The target, a CRM domain-containing protein from Gammaproteobacteria: MAISNEQRKAYRAIGHQLNPIVTIASNGLTEGVIEELNRALDDHELIKIKVSVGDRELKKEVIAEVLKISKAELVQQIGNTALLIRRNPKAKPNLSNLKRL

The starting binder, an 83-residue minibinder: GNERRREARRLVREYERELRELEREADRKYRESGNDEMRRKVRRNFRLFLQILRSAQRDGDIEDIRRLYRRFIRILERYLRRQ

Backbone model:
Amino acid sequence: MAISNEQRKAYRAIGHQLNPIVTIASNGLTEGVIEELNRALDDHELIKIKVSVGDRELKKEVIAEVLKISKAELVQQIGNTALLIRRNPKAKPNLSNLKRL
Amino acid sequence: GNERRREARRLVREYERELRELEREADRKYRESGNDEMRRKVRRNFRLFLQILRSAQRDGDIEDIRRLYRRFIRILERYLRRQ
């Protein structure tokens, strides 16, 4: 389950081109946001999210909570964005950011 | 086990009361100063505090609950000291 350094480097390279697809902001981790997050991970496997909570220490805790509830792994965090990976063997190739073509 | 989860529930109940008192104090401060942006921020962030604490409570993770409480108290105290 833990990603290797080589995998992490590859995921970062792909992730630089991604736009955030899920935003966690004023409403927090609502049921709707969690459902959106899980769907994005199921479809795309590698996603970028934006966490805009206006407090650096709370941002760390929110990201930790996101990882816990989604069971995703953190690839990279820069500022308010976090790159997350959760592999799905059944992901459709045209939707997965790892199997593009 | 069950004993850890019972202790976690008791701690979170106590901590939520204390956090809520500070949150209300911060809200009152910014209401009186007319700072609606900070009022919304305090309320929003407090909601997240509770959600994260309740998650740790469900895990029965006593040490994480104490760590989170200290951090969230520090954040609220910072809001109270801010001019």

The target site combines loops around Ser26 and Gly54 with a helix that presents nonpolar Leu58 and Val62 among charged Glu57, Glu61, Glu65 and Lys68. The binder meets it with its second and third helices.

Every structure and outcome here is computed, with nothing measured in a laboratory. Each mutant is built on, and compared with, the best design so far: the incumbent.

## Mutant 1

With lysine in place of Arg67 and valine in place of Phe72, is the binder predicted to attach better?

Prediction: No, far less well. Arg67 forms a salt bridge with target Glu61, and Phe72 grazes target Leu58 and Glu61. Neither replacement holds a steady contact, even though lysine keeps the charge. Either mutation could be responsible.

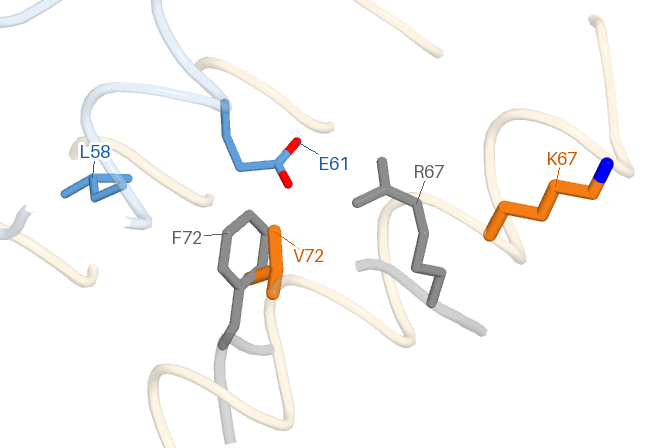
Lysine in place of Arg67 and valine in place of Phe72 near target Leu58 and Glu61, with old side chains gray, new ones orange and target residues blue. Each close-up shows one of several predicted models, with close polar atoms joined by dashes; a bond that most other predictions lack is treated as absent in the text.

## Mutant 2

Suppose we put methionine in place of Arg67. Is that a predicted upgrade?

Prediction: No, a downgrade. Methionine is long but uncharged, and only brushes target Glu61. Binder Asn45 and Ser55 also lose hydrogen bonds to the target backbone. The missing salt bridge is a likely cause.

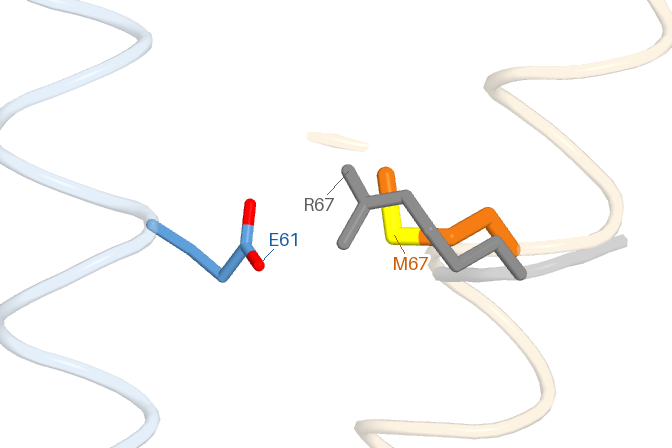
Methionine in place of Arg67, with target Glu61.

## Mutant 3

With glutamine in place of Lys41 and lysine in place of Ile75, should we expect to keep, gain or lose binding?

Prediction: A large loss, with no reliable placement on the target. In the incumbent, Lys41 hydrogen-bonds to the backbone of target Gly54, and Ile75 rests against target Asp55 and Leu58. A charge beside that leucine may be costly, but neither mutation is tested alone.

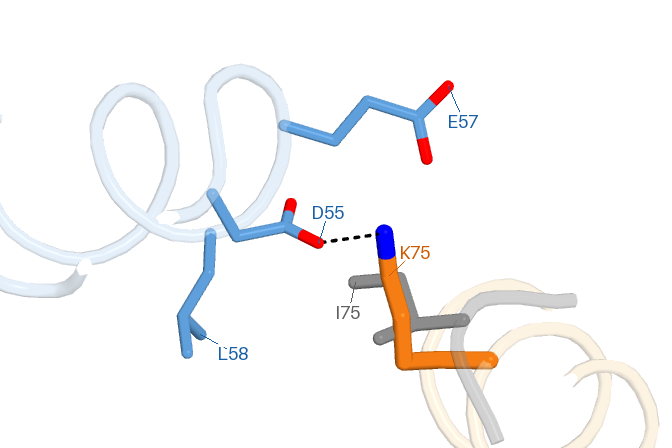
Lysine in place of Ile75, with target Asp55, Glu57 and Leu58.

## Mutant 4

Does isoleucine in place of Leu48 mature predicted affinity?

Prediction: Yes, it does. Leucine lies against target Gly28, Val53, Leu58 and Val62, and isoleucine keeps all but Val62. Binder Gln51 gains a hydrogen bond to the backbone of target Asn27, while some contacts elsewhere disappear. Isoleucine branches closer to the backbone and may fit this nonpolar patch better, though the contacts do not settle it. This mutant becomes the incumbent.

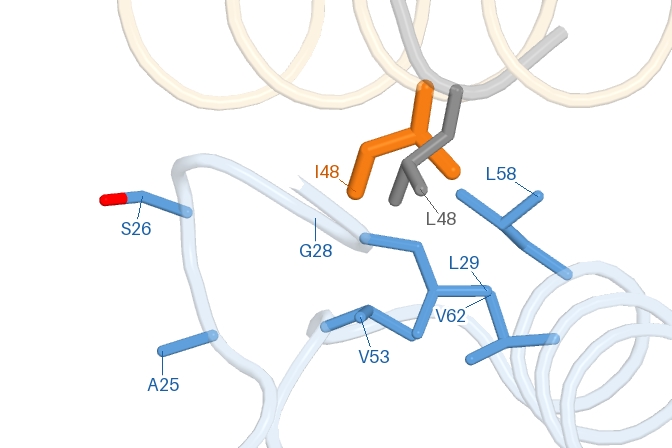
Isoleucine in place of Leu48, among target Gly28, Val53, Leu58 and Val62.

## Mutant 5

Which predicted label fits leucine in place of Arg67: beneficial, detrimental or neutral?

Prediction: Strongly detrimental. The salt bridge to target Glu61 goes, as does binder Leu68's packing against that residue. A new bridge from binder Asp64 to target Lys68 does not compensate. As with methionine, a nonpolar side chain seems a poor partner for the glutamate.

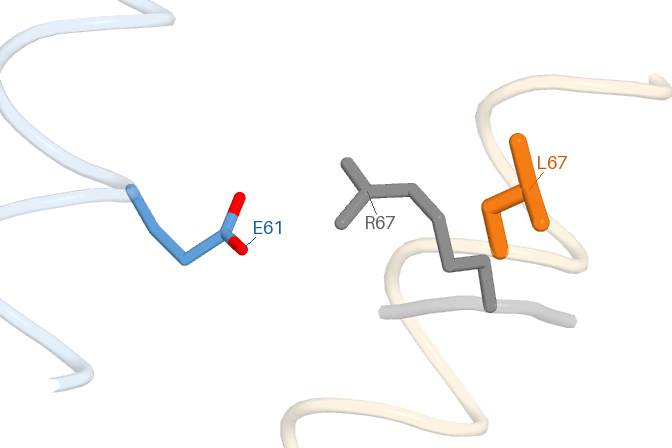
Leucine in place of Arg67, with target Glu61.

## Mutant 6

With lysine in place of Ile52, aspartate in place of Arg67 and arginine in place of Leu68, does predicted binding suffer?

Prediction: Yes, severely, and no dependable complex emerges. All three original residues contact target Glu61, and Ile52 also covers target Val62 and Glu65. Aspartate could repel Glu61, while the other mutations put charges where nonpolar side chains had packed.

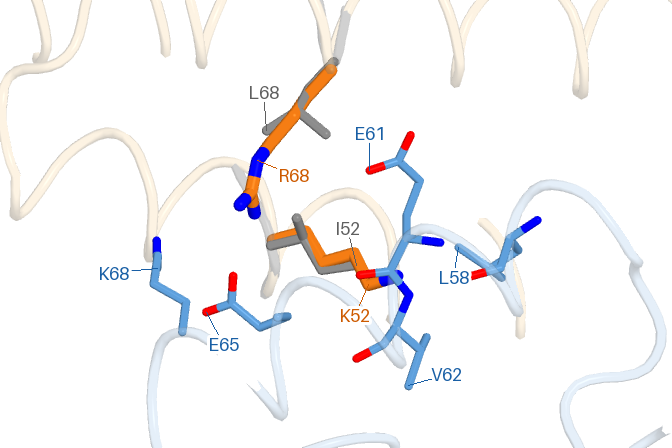
Lysine in place of Ile52 and arginine in place of Leu68, laid onto the incumbent's pose near target Glu61, Val62 and Glu65.

## Mutant 7

Does the modelled binder attach better with glutamine in place of Arg44, histidine in place of Asn45 and leucine in place of Arg67?

Prediction: No, much less well. Gln44 keeps target Ser26 and adds Val53 and Leu58, while His45 keeps target Leu58 and adds Asp55. But the bridge to target Glu61 is gone. Leu67 alone already brings a large setback, so we learn little about its companions.

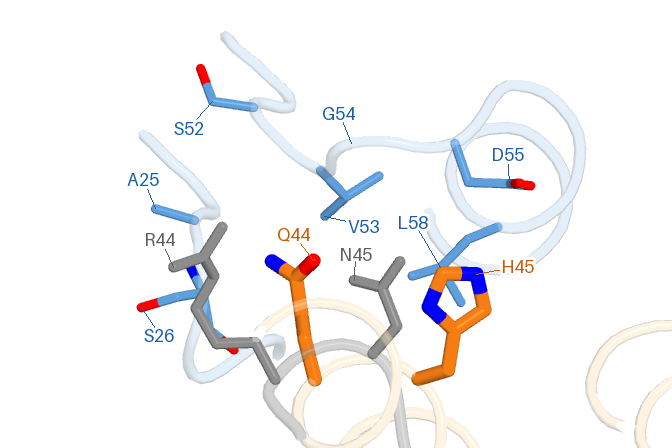
Glutamine in place of Arg44 and histidine in place of Asn45, near target Ser26, Val53, Asp55 and Leu58.

## Mutant 8

Is arginine in place of Lys41 an expected upgrade?

Prediction: No, a downgrade. Lysine lies against target Gly54 and hydrogen-bonds to its backbone, whereas arginine hardly reaches it. The charge is unchanged, so the shape of the side chain probably matters here.

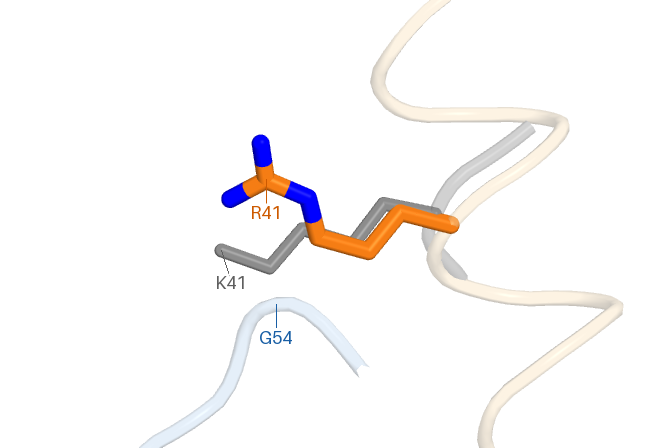
Arginine in place of Lys41, with target Gly54.

## Mutant 9

Take glutamate in place of Asn45, phenylalanine in place of Gln51 and asparagine in place of Arg78. Is binding likely to be kept, gained or lost?

Prediction: Likely lost, by a wide margin. Glu45 adds a hydrogen bond to the backbone of target Gly54, and Phe51 settles against target Leu29, Glu65 and Ile69. However, Gln51's bonds to the backbone of target Asn27 and Leu29 vanish, along with Arg78's salt bridge to target Asp55. The new contacts apparently cannot replace these polar links.

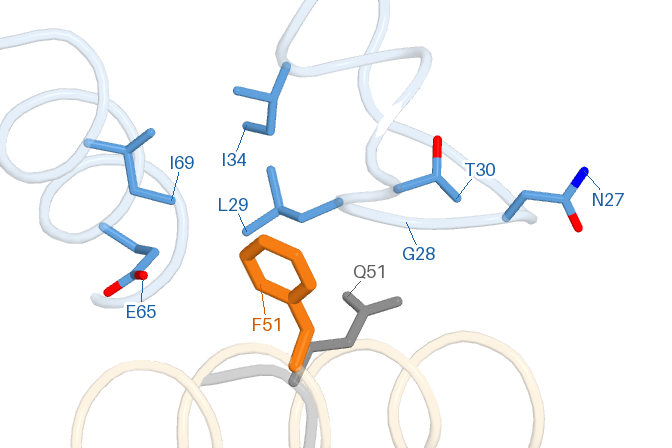
Phenylalanine in place of Gln51, near target Asn27, Leu29, Glu65 and Ile69.

## Mutant 10

Do glutamate in place of Arg44 and valine in place of both Ile75 and Arg78 mature computed affinity?

Prediction: No, they erode it sharply. Glu44 still meets target Ser26, but the smaller Val75 trades target Glu57 and Leu58 for Asp55. That aspartate loses its salt bridge from Arg78 and its hydrogen bond from binder Tyr79. A weakened third-helix grip is a plausible explanation.

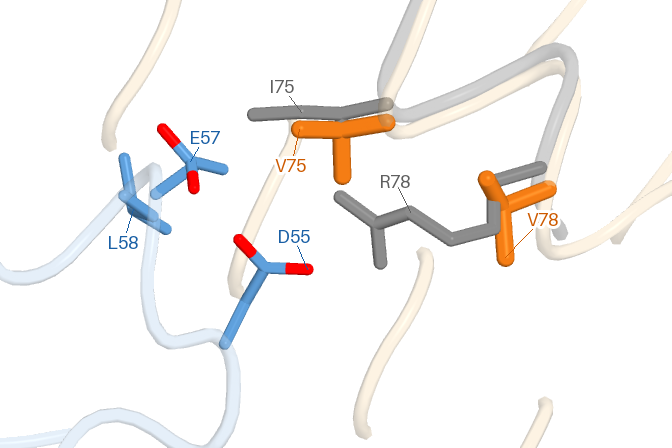
Valine in place of both Ile75 and Arg78, with target Asp55, Glu57 and Leu58.

## Mutant 11

Are lysine in place of Gln51, threonine in place of Ala56 and glutamate in place of Leu68 predicted to be beneficial, detrimental or neutral?

Prediction: Very detrimental, leaving the binder's position uncertain. In the incumbent, Gln51 bonds to the target's loop backbone, Ala56 skims target Lys68, and Leu68 leans on target Glu61. Facing that glutamate with another may cause repulsion, although we cannot separate the mutations.

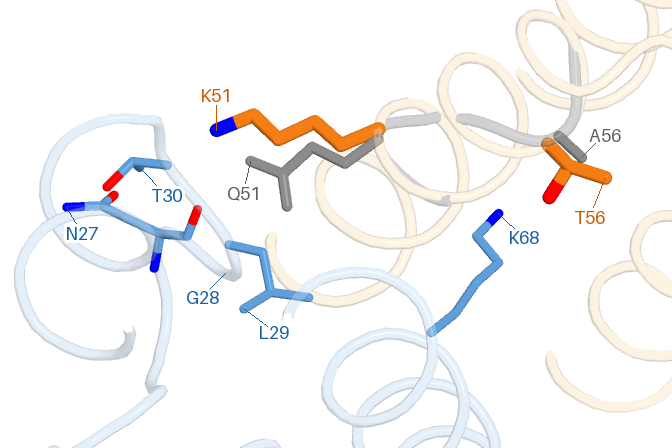
Lysine in place of Gln51 and threonine in place of Ala56, laid onto the incumbent's pose near target Asn27, Leu29 and Lys68.

## Mutant 12

With methionine in place of Phe49 and threonine in place of Arg71, does modelled binding suffer?

Prediction: No, it improves. Phe49's packing on target Leu58 and Arg71's salt bridges to target Glu57 and Glu61 dwindle to glancing contacts. Meanwhile, binder Arg74 and Arg78 form bridges to Glu57, and Asn45 regains its bond to the backbone of target Val53. The slimmer side chains may let their neighbors settle better. Both mutations pass into the new incumbent.

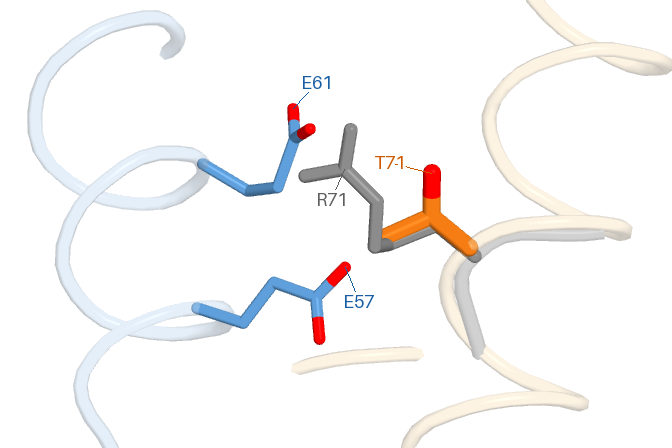
Threonine in place of Arg71, with target Glu57 and Glu61.

## Mutant 13

Is the binder expected to attach better with histidine in place of Asn45?

Prediction: No, about as before. Histidine preserves the hydrogen bond to the backbone of target Val53 and the contact with target Leu58. It also packs against Val53 as binder Ile48 lets go, perhaps an even exchange. The incumbent stays.

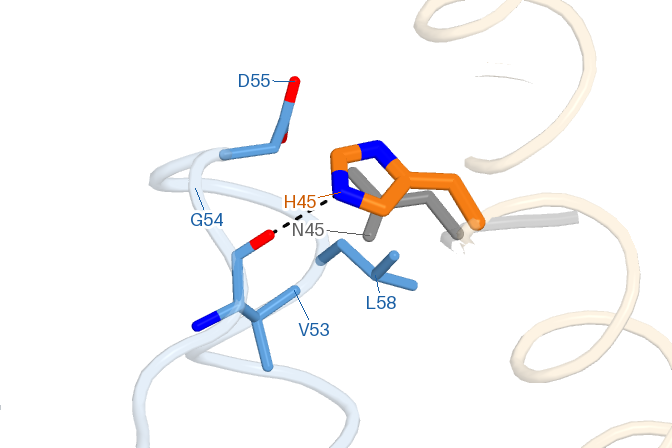
Histidine in place of Asn45, with target Val53, Gly54, Asp55 and Leu58.

## Mutant 14

Suppose we use tryptophan in place of Ala56, phenylalanine in place of Arg67 and glutamine in place of Ile75. Is that a computed upgrade?

Prediction: No, a major downgrade, with no trustworthy docked structure. Phenylalanine cannot supply the salt bridge to target Glu61, glutamine puts a polar group where Ile75 covers target Leu58, and tryptophan adds bulk near target Lys68. Any of these could contribute.

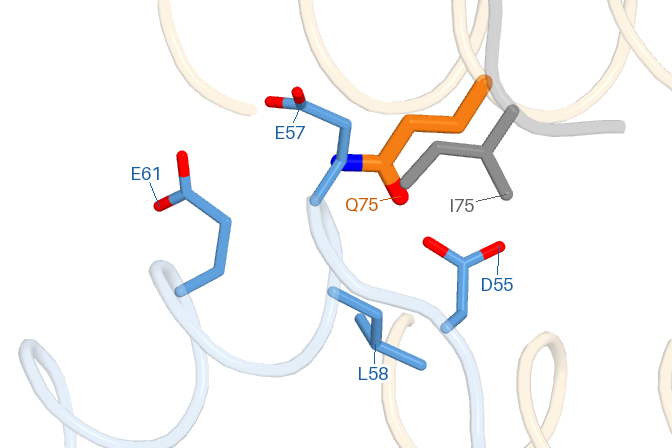
Glutamine in place of Ile75, with target Asp55, Glu57, Leu58 and Glu61.

## Mutant 15

With aspartate in place of Arg44, histidine in place of Asn45 and lysine in place of Arg47, do we expect to keep, gain or lose binding?

Prediction: A likely gain. Positions 44 and 45 give up hydrogen bonds to the backbone of target Val53, but Asp44 still meets target Ser26 and His45 lies against target Val53, Gly54 and Leu58. Lys47 bonds to target Asn27, where arginine held the Ser26 backbone. Histidine alone is neutral, so the gain presumably needs at least one of the other mutations. All three enter the incumbent.

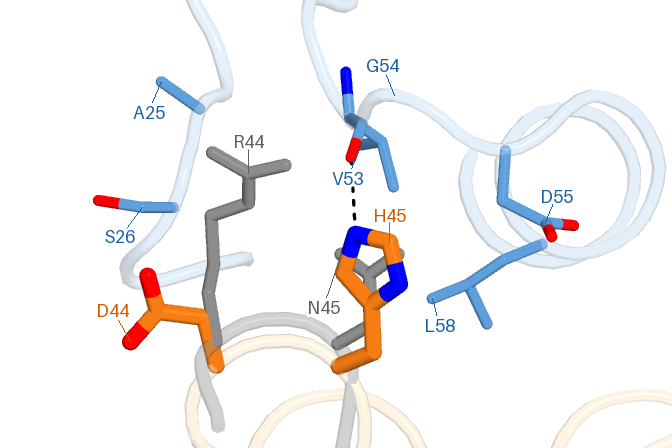
Aspartate in place of Arg44 and histidine in place of Asn45, near target Ser26, Val53, Gly54 and Leu58.

## Mutant 16

Do serine in place of His45, tryptophan in place of Phe72 and tyrosine in place of Ile75 mature predicted affinity?

Prediction: No, they erode it. Trp72 adds contact with target Leu58, and Tyr75 adds a hydrogen bond to target Asp55. Yet little Ser45 scarcely reaches the surface histidine covered, and binder Leu68 leaves target Glu61. Those losses may outweigh what the larger rings add.

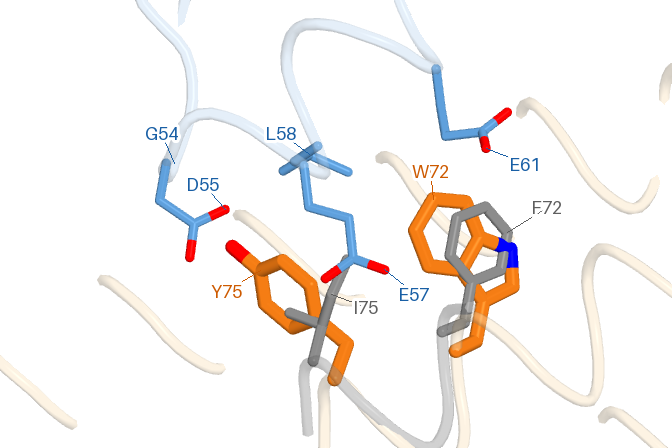
Tryptophan in place of Phe72 and tyrosine in place of Ile75, near target Asp55, Glu57, Leu58 and Glu61.

## Mutant 17

What is the predicted label for leucine in place of Ile75 with asparagine in place of Tyr79: beneficial, detrimental or neutral?

Prediction: Neutral. Leucine covers target Glu57 and Leu58 as isoleucine does, while Asn79 drops the hydrogen bond to target Asp55. That bond appears dispensable in this combination. The incumbent stays.

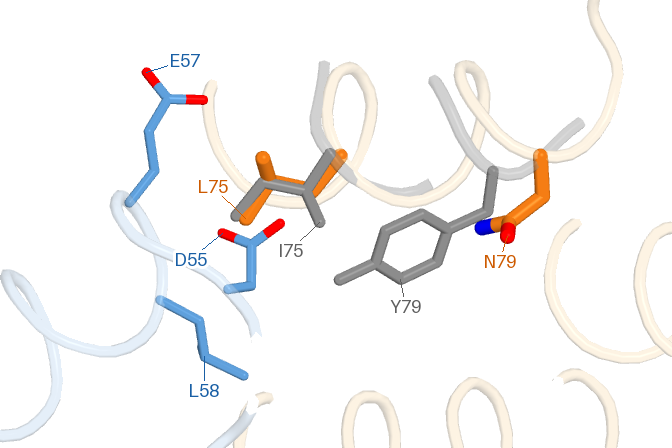
Leucine in place of Ile75 and asparagine in place of Tyr79, with target Asp55, Glu57 and Leu58.

## The final design

Mutant 15 is the overall best, carrying Asp44, His45, Lys47, Ile48, Met49 and Thr71. It is predicted to bind far better than the starting design, through a confidently modelled interface.

Its sequence: GNERRREARRLVREYERELRELEREADRKYRESGNDEMRRKVRDHFKIMLQILRSAQRDGDIEDIRRLYRTFIRILERYLRRQ

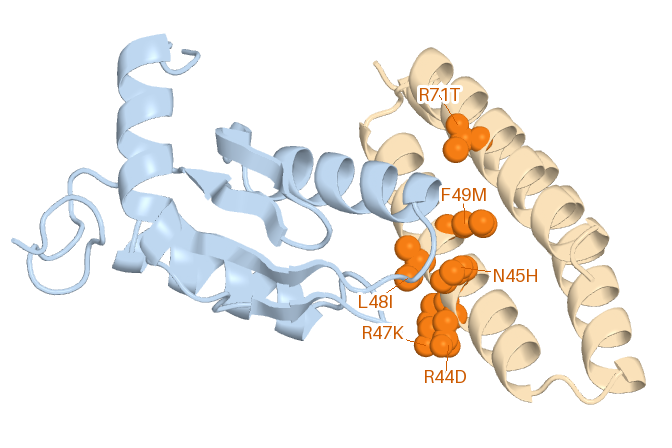
The final complex, with the target pale blue, the binder pale orange and side chains that differ from the start as orange spheres.

## What does this target want?

The predictions favor a nonpolar center over target Leu58 and Val62, with isoleucine at binder positions 48 and 52 and isoleucine or leucine at 75. Binder Leu68 and Phe72 sit against target Glu61.

Around that center, they favor well-placed charges: binder Arg67 for target Glu61, Arg74 and Arg78 for target Glu57, Arg78 also for target Asp55, and Asp59 with polar Ser55 for target Lys68. Along the target's loops, they favor Gln51's backbone hydrogen bonds, histidine or asparagine at 45, and lysine over arginine at 41. Binder Asp44 and Lys47 do well alongside His45, as does Met49 paired with Thr71.

The clearest thing to avoid is replacing Arg67, since every mutant that does so is predicted to bind worse. Charges in the packed center and loss of Gln51 or Arg78 also look unfavorable, though that evidence comes only from combined mutations.